# Designing a minibinder for endoribonuclease YbeY

The target is endoribonuclease YbeY from a candidate division WOR-3 bacterium.

Target sequence: MIKAMLPGRPLSQKLLKPTKKKVKVNIFGIKNGKLKKEITKLINQILKKEKIKTKELNLIICDDEFIKKLNRKFLKRNYPTDVLAFNFDKDFLGEIYVSKDQALKQAKEDKVKYTYRLKYLILHGLFHLLSYSHSEMERLIVKYL

Starting binder: MKSNLEVFFEIFEEVREVMKEYSSDEEEFRKALRELRVQLLKVAVENSDGSEDVVEDMEDIAKVAIARFLQ

All structures and changes in binding described here are computed predictions, not measurements.

## Mutant 1

What do S3D and V38N do to the starting binder? Predicted binding is about the same, so the parent sequence, the best design so far, stays. D3 forms a salt bridge with target K69, while binder E6 loses its own. In helix 2, N38 keeps valine's contact with target F28 and trades N26 for hydrogen bonds to E56 and N58. In the shifted pose, gains and losses may cancel.

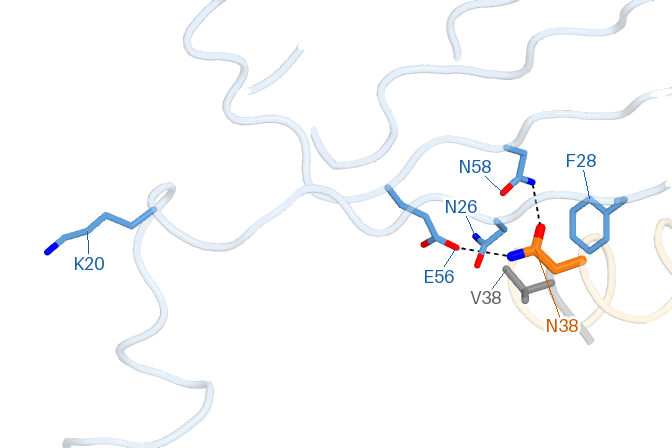
V38N near target N26, F28, E56 and N58, with the old side chain gray, the new one orange and target residues blue. Here and below, any dashes link polar atoms that lie close in one sampled model; some don't hold up in repeat predictions, and the text doesn't count them.

## Mutant 2

How does V38N fare with L5A, V7I and L70K? Predicted binding is much stronger, and this becomes the parent sequence. The binder shifts, N38 again bonds to target E56 and N58, and A5 touches K69 as well as F66. Binder R37 gains a hydrogen bond to target Y97. Binder positions 7 and 70 make no steady contact, and no single substitution can take the credit.

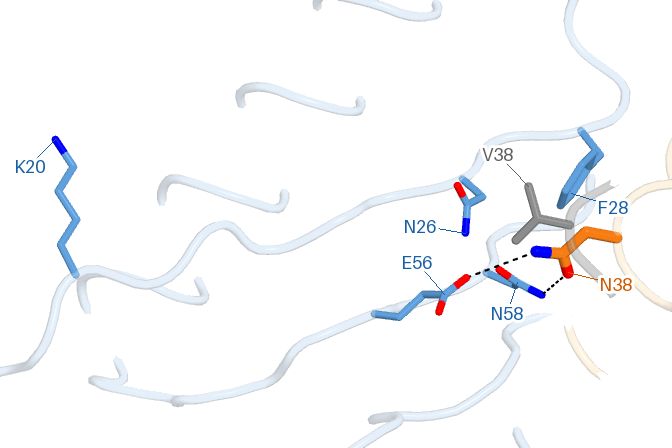
V38N beside target N26, F28, E56 and N58.

## Mutant 3

What follows from F9Y, R37K, N38D and K42R? The modelled interaction gets much weaker, and no reliable pose emerges. In the parent sequence, R37 pairs with target E95 and bonds to Y97, which lysine may not manage at once. D38 would also put a negative charge beside target E56. Both are plausible causes, but neither is tested alone.

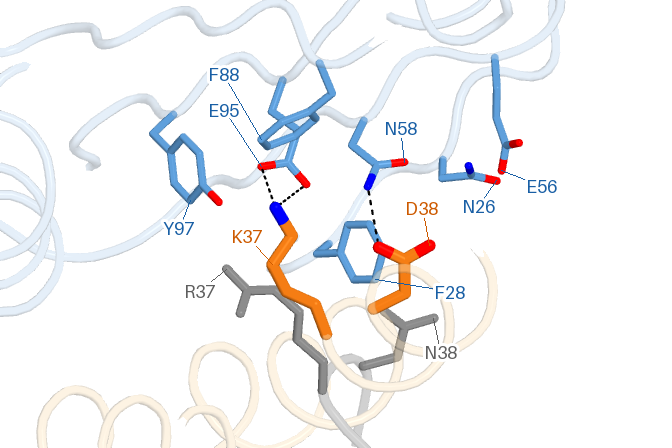
N38D and R37K with target F28, E56, N58, E95 and Y97.

## Mutant 4

What does L41Y do by itself? Predicted binding is weaker. Leucine, in helix 2, rests on target I60. Tyrosine also reaches F28, F66, E95 and Y97, hydrogen bonding to the last two. However, binder R37 loses its bond to Y97, and binder E6 its salt bridge to K69. The bulky ring may disrupt more than it adds.

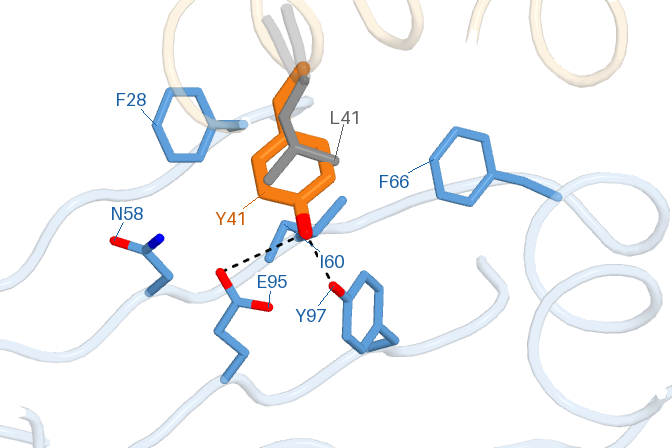
L41Y among target F28, I60, F66, E95 and Y97.

## Mutant 5

Does E27I make a difference? The modelled interaction is essentially unchanged, and the parent sequence stays. Binder E27 lies near the like-charged target D91, whereas isoleucine makes no steady contact. That repulsion apparently costs little.

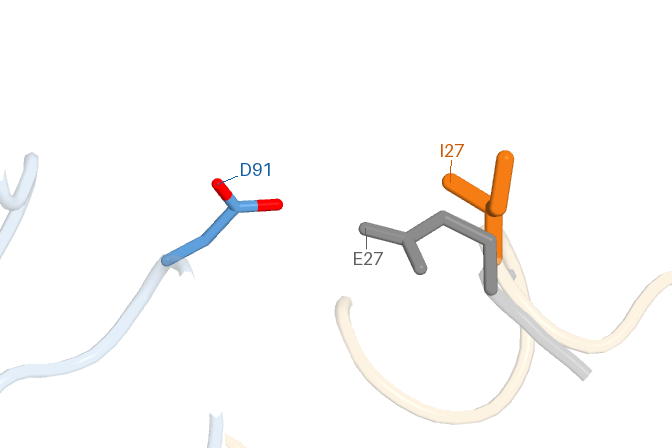
E27I and target D91.

## Mutant 6

What happens with F9L, R34N, R37Y and E46D? Predicted binding is much weaker, with no dependable placement of the binder. The two arginines of helix 2 form the parent sequence's salt bridges to target D89 and E95, and neutral replacements cannot supply these. This is a likely cause, though the four substitutions are not separated.

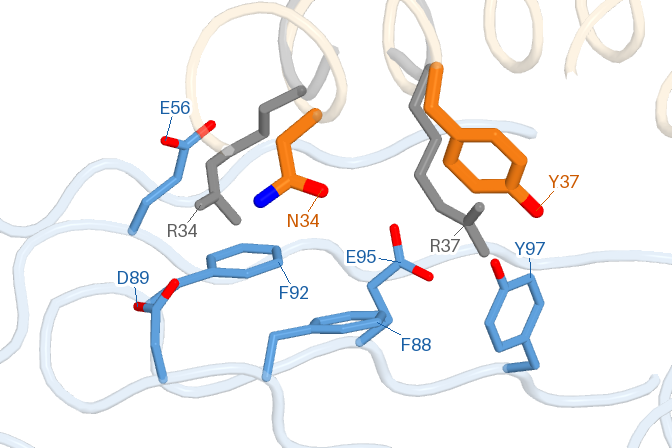
R37Y and R34N laid onto the parent's pose, near target D89, F92, E95 and Y97.

## Mutant 7

How about F8Q, F9L, E13A and N38L? The modelled interaction gets weaker. L38 touches target N26 and F28 but cannot make asparagine's hydrogen bonds. The binder shifts, with L9 now against target L70, F74 and F88. Its salt bridges to target K69 and D89 vanish, while one to K73 appears. The net loss of polar contacts may explain the result.

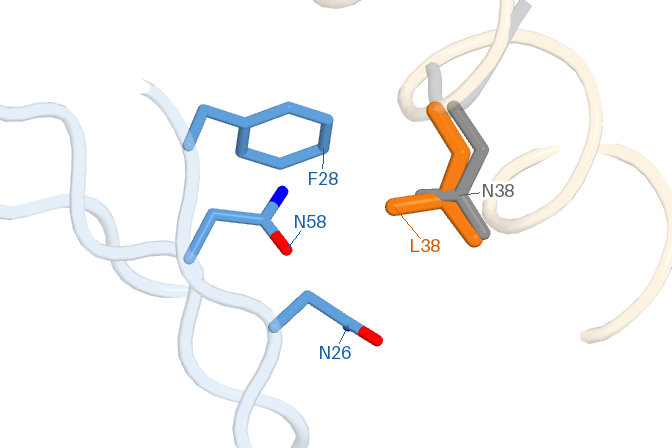
N38L with target N26, F28 and N58, the old binder laid onto the new pose.

## Mutant 8

Where do E6H, F9Y, R34F and L41I lead? Predicted binding is much weaker. H6 gives up glutamate's salt bridge to target K69. F34 lies against target E56, N58, F88 and F92 but forfeits arginine's bridge to D89. Y9 and I41 retain their predecessors' contacts in a shifted pose, so suspicion falls on the missing charge pairs.

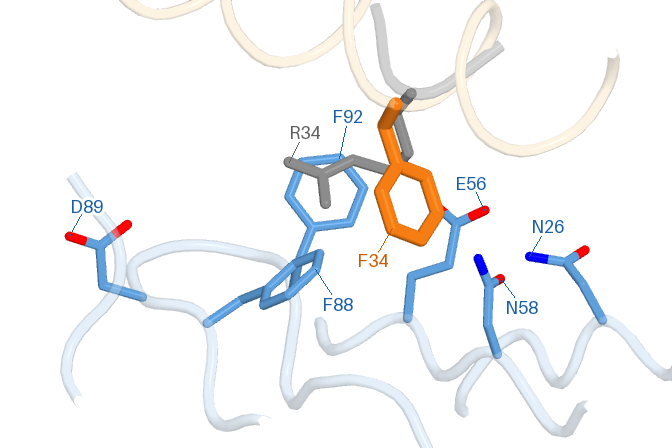
R34F among target E56, N58, F88, D89 and F92.

## Mutant 9

What is the effect of F8E, E27Q, R34K and E46N? The modelled interaction becomes far weaker, leaving no trustworthy pose. Lysine preserves the charge at binder position 34, but may fit target D89 and F92 less well than arginine. F8 only grazes target F66, so a charge there might instead disturb the binder's fold. The cause remains open.

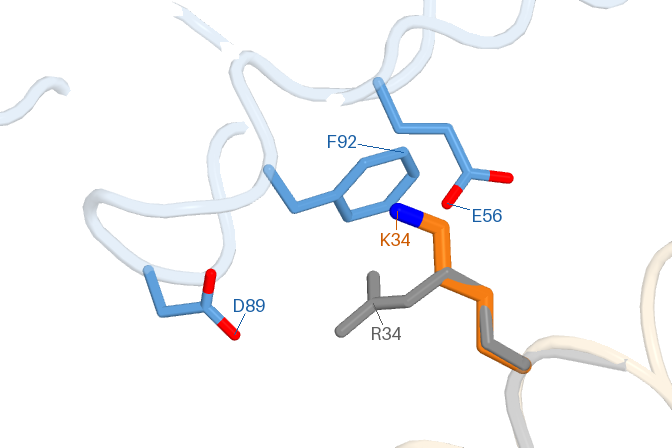
R34K laid onto the parent's pose, with target E56, D89 and F92.

## Mutant 10

What comes of E6D, F9V, N38I and K42I? Predicted binding is far weaker, and the binder cannot be placed with confidence. I38 cannot hydrogen bond to target E56 or N58, and the shorter D6 and V9 may fall short of target K69 and F74. Any of these could contribute.

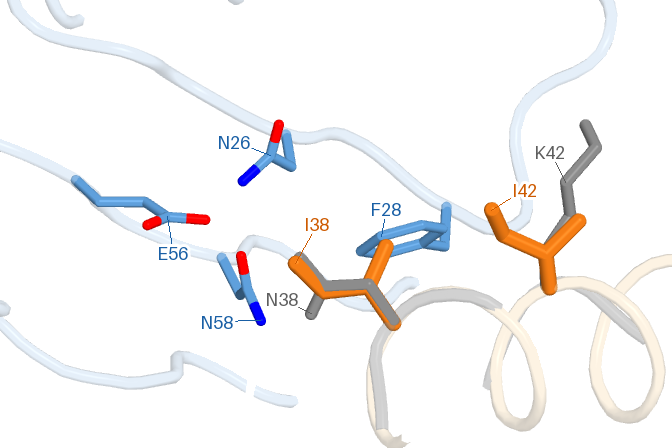
N38I and K42I laid onto the parent's pose, near target N26, F28, E56 and N58.

## Mutant 11

What does F9L do alone? The modelled interaction gets stronger, giving a new parent sequence. Like phenylalanine, this helix 1 leucine rests on target K73 and F74. The pose shifts, bringing binder L41 onto target F28 while binder E46 loses a hydrogen bond to the G29 backbone. Leucine may let the helices seat better. The setbacks in mutants 6 and 7 therefore probably involve their other substitutions.

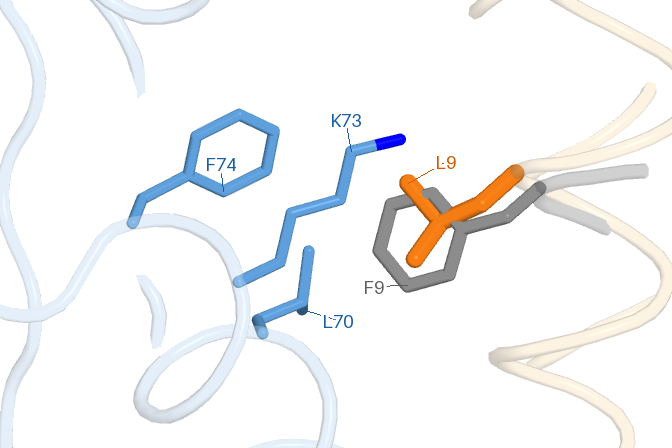
F9L beside target L70, K73 and F74.

## Mutant 12

How do S3T, A5M, F29M and R30Y fare? Predicted binding is much weaker. M5 keeps alanine's contact with target F66 but loses K69, and Y30 gains a hydrogen bond to target D89. T3 still only brushes target K69, and binder position 29 has no steady contact. These modest differences do not explain so large a drop.

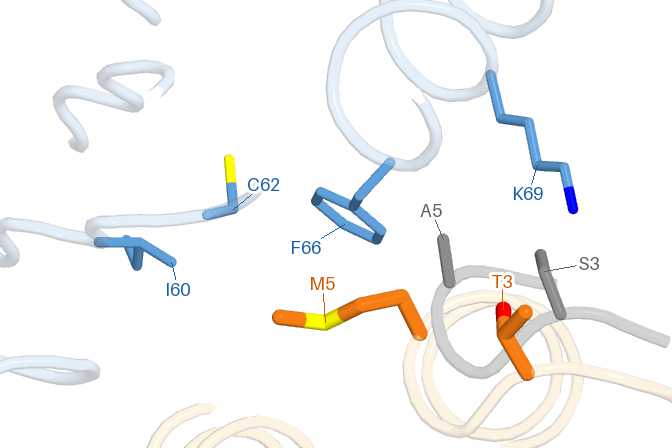
A5M and S3T near target I60, C62, F66 and K69.

## Mutant 13

What about V45P alone? The modelled interaction gets much weaker, and no convincing pose remains. Valine, late in helix 2, lies against target F28 and F66. Proline lacks the backbone NH that a helix uses for hydrogen bonding, so it probably distorts this hydrophobic contact.

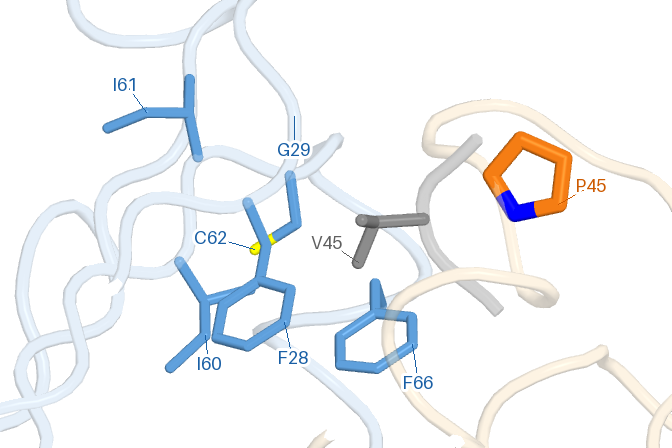
V45P laid onto the parent's pose, near target F28, G29, I60 and F66.

## Mutant 14

What changes with N47P and V55L? Predicted binding is stronger, and both substitutions enter the parent sequence. Neither position, in a loop and helix 3 respectively, steadily touches the target. Yet binder E46 now meets target F28 and G29 and regains its backbone hydrogen bond, while binder N38 loses its bond to E56. The effect seems indirect, perhaps through a stiffer loop or altered internal packing.

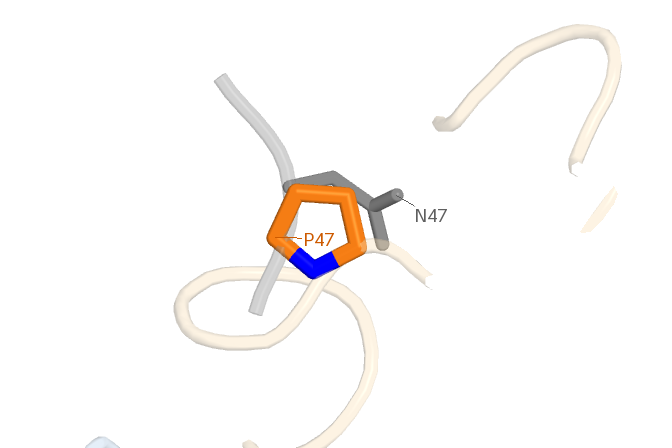
N47P, with no target residue close enough to be drawn.

## Mutant 15

What results from N4K, E6P, V45A and E46Q? Predicted binding is far weaker, without a credible pose. P6 removes the charge that pairs with target K69 and may bend helix 1. Alanine offers less surface than V45, which covers target F28, I60 and F66. The blame cannot be pinned on one substitution.

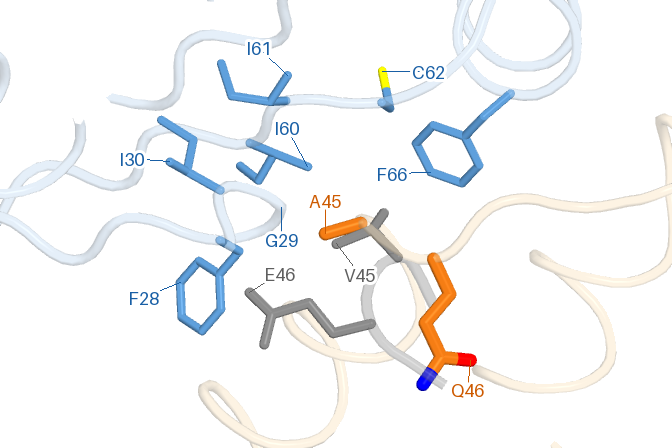
V45A and E46Q near target F28, G29, I60 and F66.

## Mutant 16

How does N4K fare with K42E, D49L and A65S? The modelled interaction gets stronger, and this becomes the parent sequence. K4 rests on target F66, which asparagine only grazed, and E42 retains lysine's contact with F28. L49 and S65 make no steady contact. Binder E46 gains a salt bridge to target K31, while binder V45 exchanges target I60 and F66 for G29. The gain belongs to the substitutions as a group.

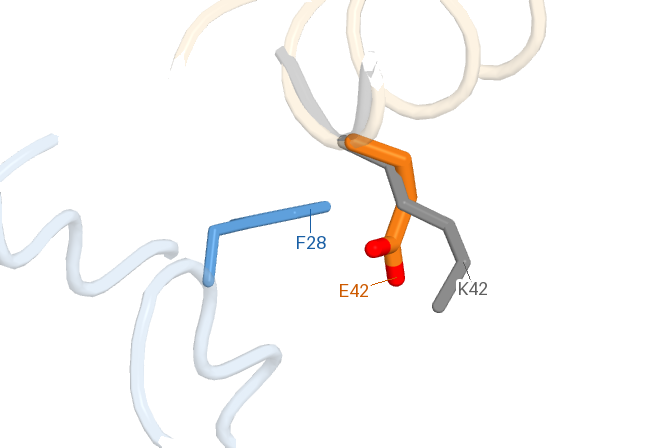
K42E beside target F28.

## What the predictions favor

Mutant 16 is the best design overall, with a confidently modelled interface and much stronger predicted binding than the starting binder.

Final binder: MKSKAEIFLEIFEEVREVMKEYSSDEEEFRKALRELRNQLLEVAVEPSLGSEDVLEDMEDIAKVSIARFKQ

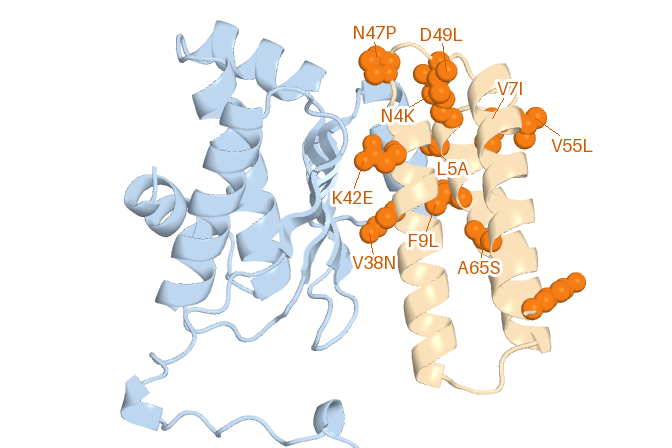
The final complex, with the target pale blue, the binder pale orange and side chains that differ from the start as orange spheres.

In helix 1, the predictions favor leucine over phenylalanine at position 9, against target L70, K73 and F74. The best design also has K4 and a small A5 on target F66, and an acidic E6 paired with K69.

In helix 2, they favor the hydrophobic L41 against target F28 and I60, and V45 against F28. Polar partners flank this patch: binder R34 pairs with target E56 (D89 in some poses), R37 with E95 and Y97, and N38 with N58. In the following loop, binder E46 reaches target K31.

Single substitutions argue against tyrosine at binder position 41 and proline at 45. Replacing E6, R34, R37 or N38 also accompanies weaker predicted binding, though always alongside other changes. The predictions thus favor preserving these polar pairs and a snug hydrophobic fit over simply adding contacts.